# Editing a nanobody against a cupin type-2 domain-containing protein

The target was a cupin type-2 domain-containing protein from Actinomycetes.

Target sequence: MQHVTDTVTVKAPAERFTGDVYLDPVETPAEPARLASALVRFTPGARTNWHSHLNGQTLYVTEGVGLVGTRDGKVVRVRAGQVVRCPAGEEHWHGATGTTLMAHVAMVVGADGTDGTTWLEPVTDEQYSAAGDGEG

Starting nanobody, numbered sequentially along the chain: QVQLQESGGGLVQAGGSLRLSCVASGRGSSNLDIVWFRQAPGKERKFVAAIGRHQTAYAESVKGRFTISRDNAKNTVHLQMNSLKPEDTAVYYCHSYLVDEERDYWGKGTQVTVSS

A model of the two together, with the target as the first chain:
Amino acid sequence: MQHVTDTVTVKAPAERFTGDVYLDPVETPAEPARLASALVRFTPGARTNWHSHLNGQTLYVTEGVGLVGTRDGKVVRVRAGQVVRCPAGEEHWHGATGTTLMAHVAMVVGADGTDGTTWLEPVTDEQYSAAGDGEG
Amino acid sequence: QVQLQESGGGLVQAGGSLRLSCVASGRGSSNLDIVWFRQAPGKERKFVAAIGRHQTAYAESVKGRFTISRDNAKNTVHLQMNSLKPEDTAVYYCHSYLVDEERDYWGKGTQVTVSS
């Protein structure tokens, strides 16, 4: 058993996130467990690029209100205490609403020493605004 | 019904300080998550700082200069703004989203003007 006390917050790279996003690592994938996990904190208006996970992704929302969107136009609005399961290979994005904080724990099963994530293009301001308007 | 009211704006010289307050009142107004936004003339409204149950957050342009804090006894959130710059000139709004009502609440705004 290890009590982890030395976690360092990292600012998420602008190549993969729009707006200001901060990551606290929770778990790094290693054999045989391969769990990758981080606490991800979004400022209002901030979000991921489009992306997919080889083995899917589970989000546990810990604070605030967020949005999760998929390529087929489905958007869910999520709040603290709620869970989203994204199936393997599904292209999606997630972030805070335009007016709220949001934080979640992200959990993925990695592969080949990586977290198995395929990063795609940014979510445009138009796509993001449409998602906020369409889900109540 | 919740009401939010900002105060503490005014005219200040560059390098100066102001302290904004956001007072929440009405039924359901205890311990709200508060987000400060600002809007300069002809610009879109921008995030400034936020205080939730477990965290605070700041726009990169204000980190180290602005501090958000809560006085729960007075149901008030403060934004201490130090080392003000002319680009901080804007109308400042406080906002809260009430999850149970699925509704946004905004204050009327307070003007901050920073002269060079």

All structures and binding effects described here were predicted by computation, and none was measured.

## 1. G52H

The G52H mutant's engagement with the target likely remained steady. In CDR2, glycine had only grazed target E63 and L101, whereas histidine packed against both. Binder A57 also settled against target L101, and binder Y97 gained a hydrogen bond to target R77. The added contacts brought no clear benefit, and the starting design remained the running best.

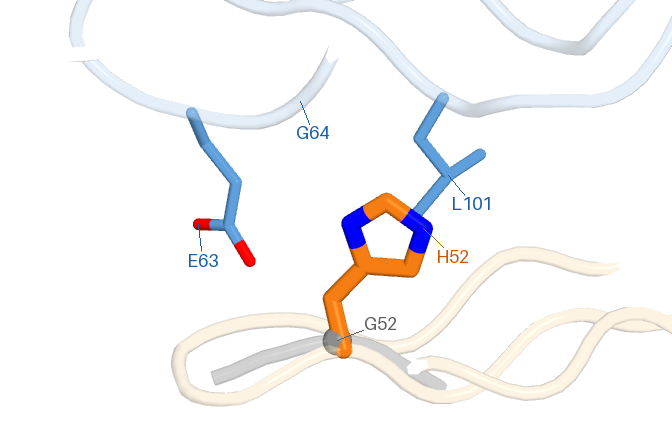
G52H beside target E63, G64 and L101, with the old side chain gray, the new one orange and target residues blue. Dashes in these pictures mark polar contacts in a single prediction; the text follows the consensus of the predictions, so the two can differ.

## 2. V35I+D104S

The V35I+D104S form of the binder was predicted to grip the target far less tightly. In CDR1, isoleucine packed against target P44 and T100, which valine had only brushed. In CDR3, serine stayed as loosely associated with target T99 as aspartate had been. Binder Y97 traded packing against target R77 for a hydrogen bond. These contacts did not explain so large a drop, and neither edit was kept.

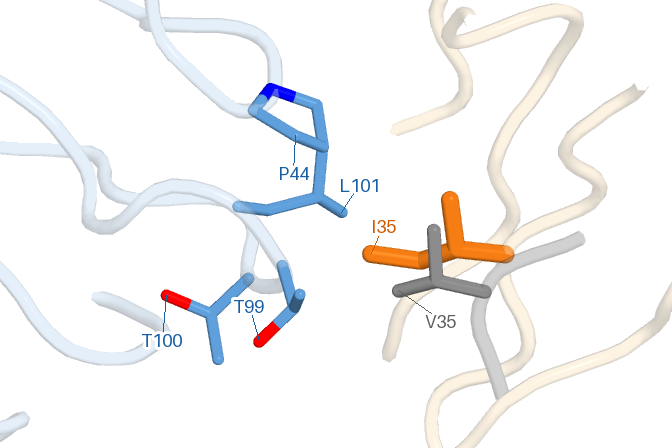
V35I with target P44, T99, T100 and L101.

## 3. H54Y+D100E

In the H54Y+D100E mutant, the modelled bond with the target was about as strong as in the running best. Tyrosine in CDR2 kept the backbone hydrogen bond to target E63 but lost histidine's packing against it, suggesting that this packing mattered little. Neither acid at binder position 100 had a stable partner on the target. The edits were set aside.

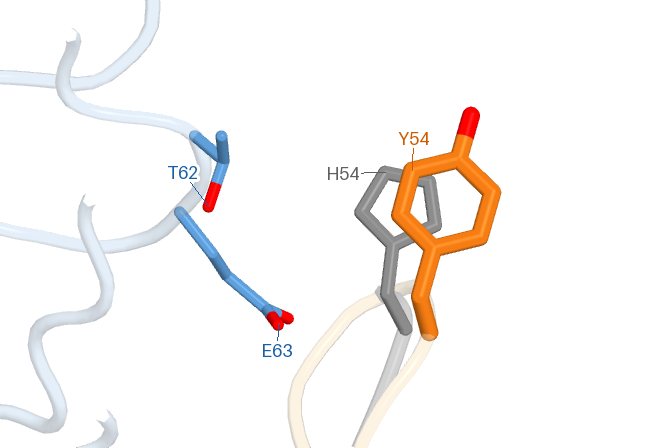
H54Y next to target T62 and E63.

## 4. V35R+V99N

The V35R+V99N mutant's engagement with the target likely faded sharply. Binder V35 had sat near target P44, T99 and T100, and binder V99 had rested against target R79. The mutant could not be placed reliably, so its contacts were unknown. A long, charged arginine may have fitted poorly among those uncharged loop residues, but its effect could not be separated from that of V99N. Both were discarded.

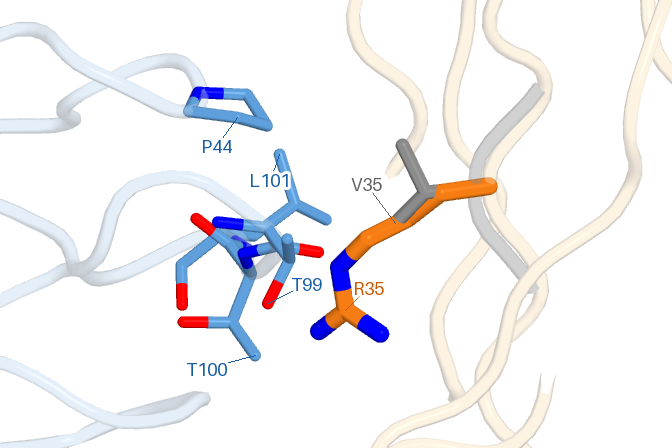
V35R laid onto the earlier design's pose, with target P44, T99, T100 and L101.

## 5. Q55F

The Q55F form of the binder was predicted to grip the target more tightly. Glutamine in CDR2 had packed against target R41 and E63, and phenylalanine kept both while reaching target L101 and A103. The ring probably suited a surface made of nonpolar side chains and the hydrocarbon stems of charged ones. This mutant became the running best.

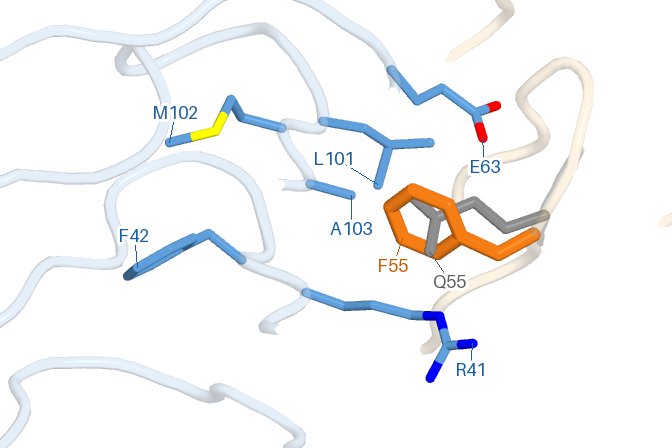
Q55F among target R41, E63, L101 and A103.

## 6. V35A+D104L

In the V35A+D104L mutant, the computed bond with the target was far weaker than in the running best. Alanine lost valine's light contact with target P44. Leucine packed against target E135, whereas aspartate had lain near target T99. Binder E60 also lost its hydrogen bond to target Y22. Either the smaller side chain or the missing acid could have been costly, and neither edit was retained.

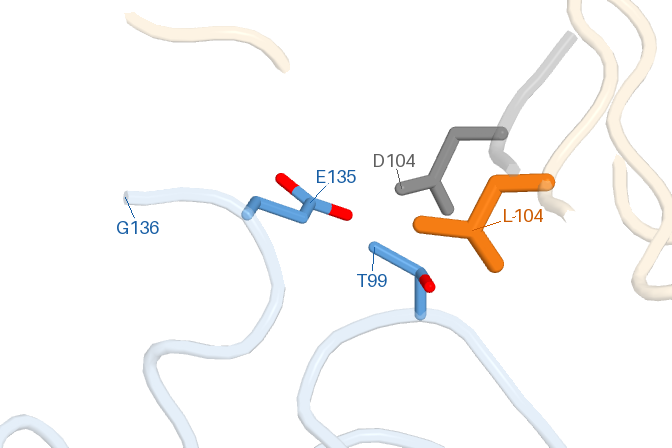
D104L with target T99, E135 and G136.

## 7. E102D

The E102D mutant's engagement with the target likely faded. Glutamate in CDR3 had made no lasting contact, and the shorter aspartate only skimmed target R77, forming no salt bridge. Elsewhere, binder K63 lost its hydrogen bond to target Y22. In this setting the new acid apparently offered too little in return, and the running best was unchanged.

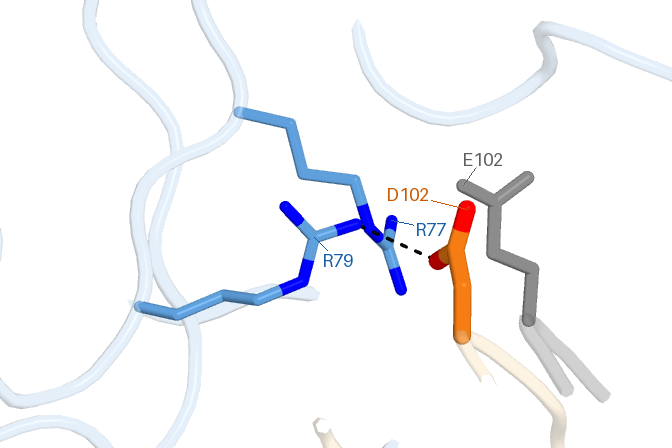
E102D near target R77 and R79.

## 8. S29A

The S29A form of the binder was expected to grip the target about as tightly as the running best. Neither serine nor alanine at this CDR1 position held a contact with the target, consistent with the hydroxyl being dispensable. The edit was not carried forward.

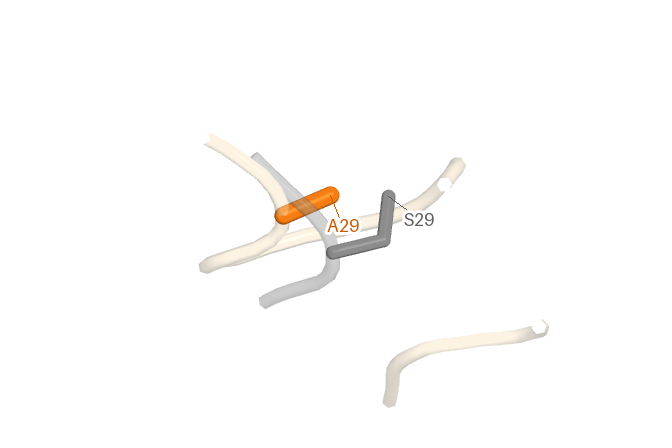
S29A, with no target residue close enough to be drawn.

## 9. V35L+A57Y

In the V35L+A57Y mutant, the predicted bond with the target was stronger than in the running best. Both original side chains had made only glancing contacts. Leucine now packed against target P44, T100 and L101, while tyrosine in CDR2 spread across target Y22, R41, T43 and L101.

Binder F55 shifted from target E63 and L101 to target L39, and binder H54 lost its backbone hydrogen bond to target E63. Better filling of the interface probably outweighed these losses, though neither edit was tested alone. Both joined Q55F in the running best.

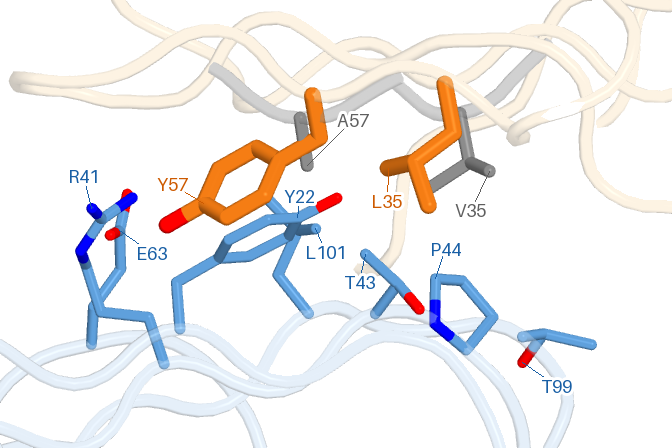
A57Y and V35L with target Y22, R41, T43, P44 and L101.

## 10. D33F+H95D

The D33F+H95D mutant's engagement with the target likely fell steeply. Phenylalanine in CDR1 removed a negative charge near target E63 and packed against target E63 and G64. In CDR3, however, histidine had packed against target T99 and hydrogen-bonded to its backbone, and aspartate did neither. Losing that anchor was a plausible cause, although binder L35 and A50 also came away from target L101. The pair was rejected.

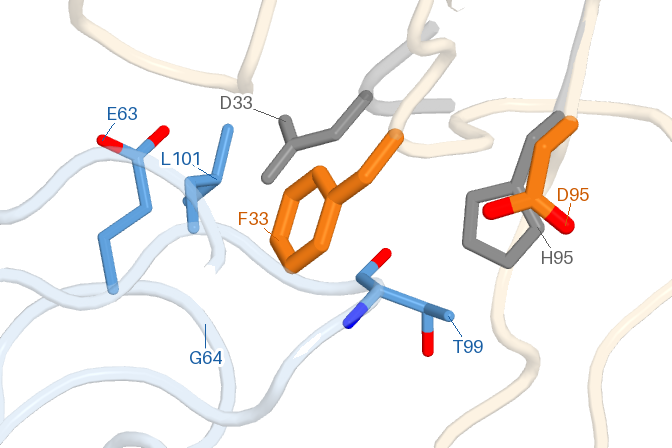
D33F and H95D with target E63, G64, T99 and L101.

## 11. Y57T

The Y57T form of the binder was predicted to grip the target far less tightly. Threonine reached only target T43, giving up tyrosine's contacts with target Y22, R41 and L101. Binder H54 and F55 recovered their earlier contacts without making up the loss. This single edit showed that tyrosine mattered, probably because its ring spanned a patch too broad for a short side chain. Binder Y57 stayed.

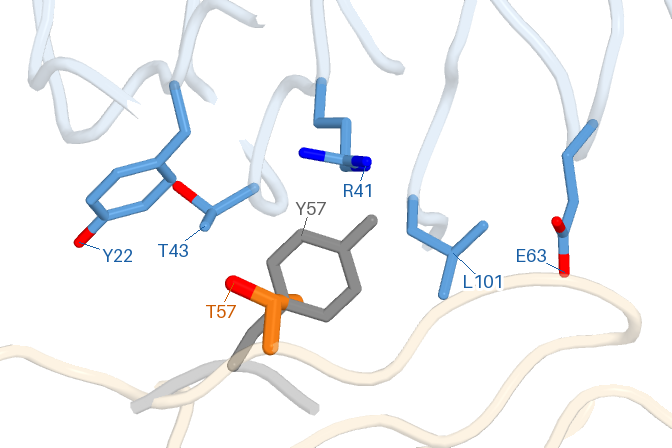
Y57T facing target Y22, R41, T43 and L101.

## 12. A50I+D104H

In the A50I+D104H mutant, the modelled bond with the target was much weaker than in the running best. Isoleucine in CDR2 packed against target L101 as alanine had, and histidine, like aspartate, made only faint contact around target T99. Binder L35 lost its packing against target T100 and L101, and binder R53 lost its backbone hydrogen bond to target E63. Isoleucine may have crowded its neighbors, or the acid may have been needed. Neither edit was kept.

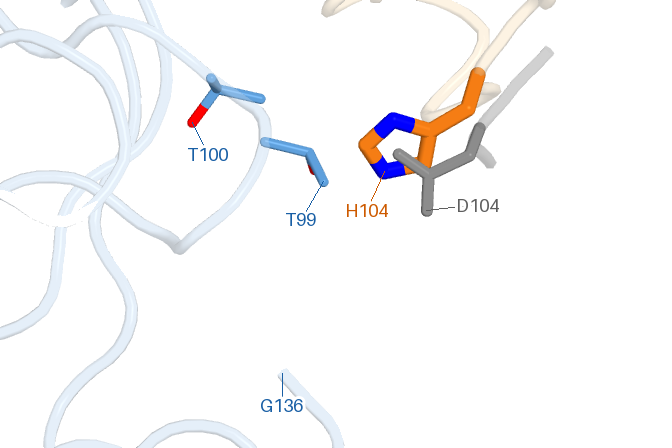
D104H near target T99, T100 and G136.

## 13. L35I

The L35I mutant's engagement with the target likely held steady. Isoleucine kept leucine's packing against target P44 and T100 but no longer packed against target L101. Either side chain apparently served, which pointed to D104S as the likelier liability in mutant 2, although the background differed. The running best retained leucine.

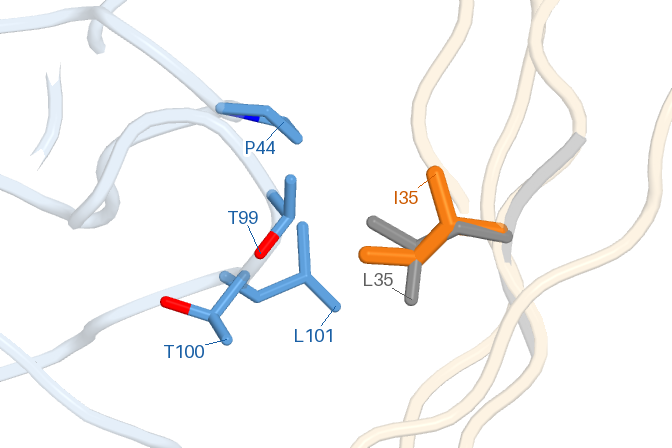
L35I beside target P44, T99, T100 and L101.

## 14. R53L+Y57F

The R53L+Y57F form of the binder was computed to grip the target far less tightly. Leucine in CDR2 preserved the backbone hydrogen bond to target E63, and phenylalanine covered the same target residues as tyrosine. Binder L35 slipped off target L101, but the contacts did not account for the size of the drop. Arginine's charge near target E63 or tyrosine's hydroxyl may have mattered. Both edits were discarded.

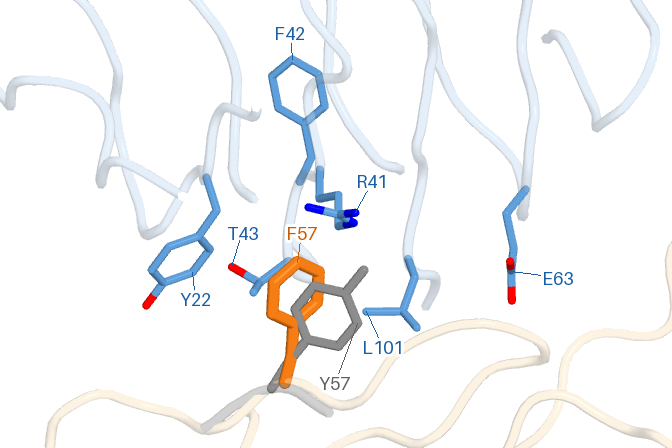
Y57F with target Y22, R41, T43, E63 and L101.

## 15. S29V+E102D

In the S29V+E102D mutant, the predicted bond with the target was stronger than in the running best. Binder position 29 still had no stable contact, but aspartate at binder position 102 formed salt bridges with target R77 and R79, which glutamate had not. Binder D33 gained packing against target E63 and L101, and binder V99 against target A80.

The salt bridges offered a plausible explanation, yet E102D alone had fared worse in mutant 7. Its value therefore seemed to depend on context, perhaps supplied by S29V or the intervening V35L+A57Y. Both new edits entered the running best.

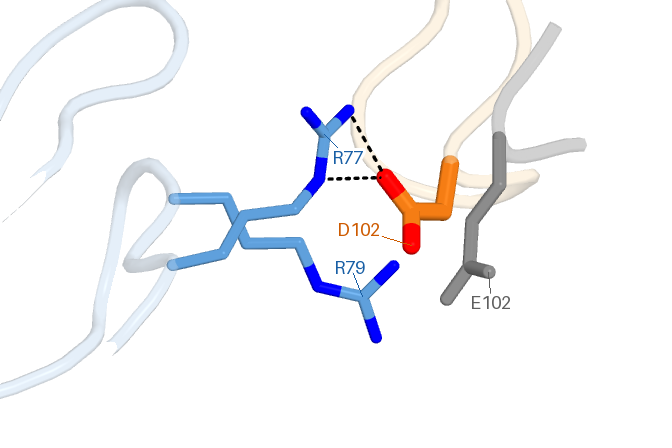
E102D with target R77 and R79.

## 16. A50L+D104N

The A50L+D104N mutant's engagement with the target likely weakened greatly. Leucine kept alanine's contact with target L101, and asparagine kept the hydrogen bond that binder D104 now made to target T99. However, binder D33 lost its packing against target E63 and L101, and binder L35 came away from target T100. As in mutant 12, added bulk and lost charge were both possible causes. The running best was unchanged.

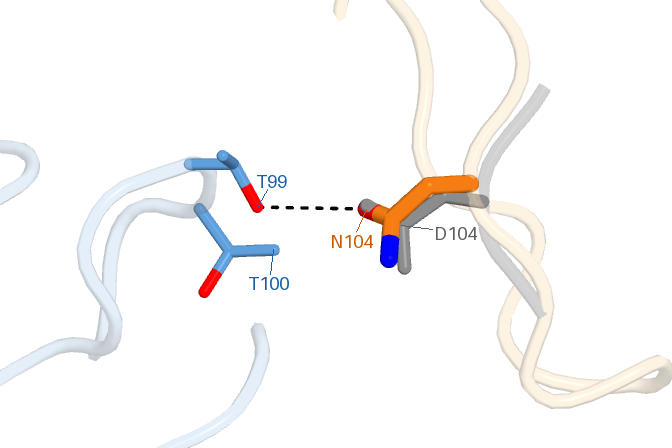
D104N beside target T99 and T100.

## The final design and what this target wants

The overall best was mutant 15, which carried S29V+V35L+Q55F+A57Y+E102D. It was predicted to bind far better than the starting design, with a confidently modelled interface.

Final sequence: QVQLQESGGGLVQAGGSLRLSCVASGRGVSNLDILWFRQAPGKERKFVAAIGRHFTYYAESVKGRFTISRDNAKNTVHLQMNSLKPEDTAVYYCHSYLVDEDRDYWGKGTQVTVSS

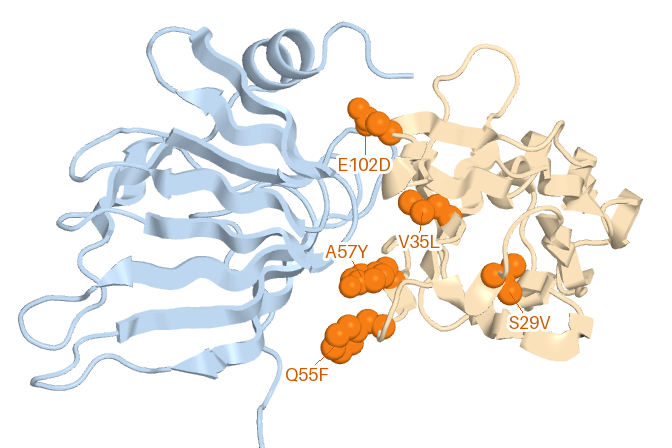
The final complex, with the target pale blue, the binder pale orange and side chains that differ from the start as orange spheres.

The predictions favored broad packing over target Y22, R41, T43, P44 and L101. On the binder, this meant tyrosine at 57, phenylalanine at 55 and leucine or isoleucine at 35, alongside framework F37 and F47. Binder H95, D104 and W106 met target T99, binder Y97 and V99 packed against target V65 and R79 respectively, and the backbone of binder R53 held target E63. Aspartate at binder 102 was favored only in a design where it paired with target R77 and R79.

The clearest thing to avoid was shrinking binder Y57 to threonine. The predictions also disfavored every mutant that replaced binder D104 or enlarged binder A50, as well as V35R+V99N, D33F+H95D and R53L+Y57F. Those edits all came in pairs, so their individual costs remained uncertain.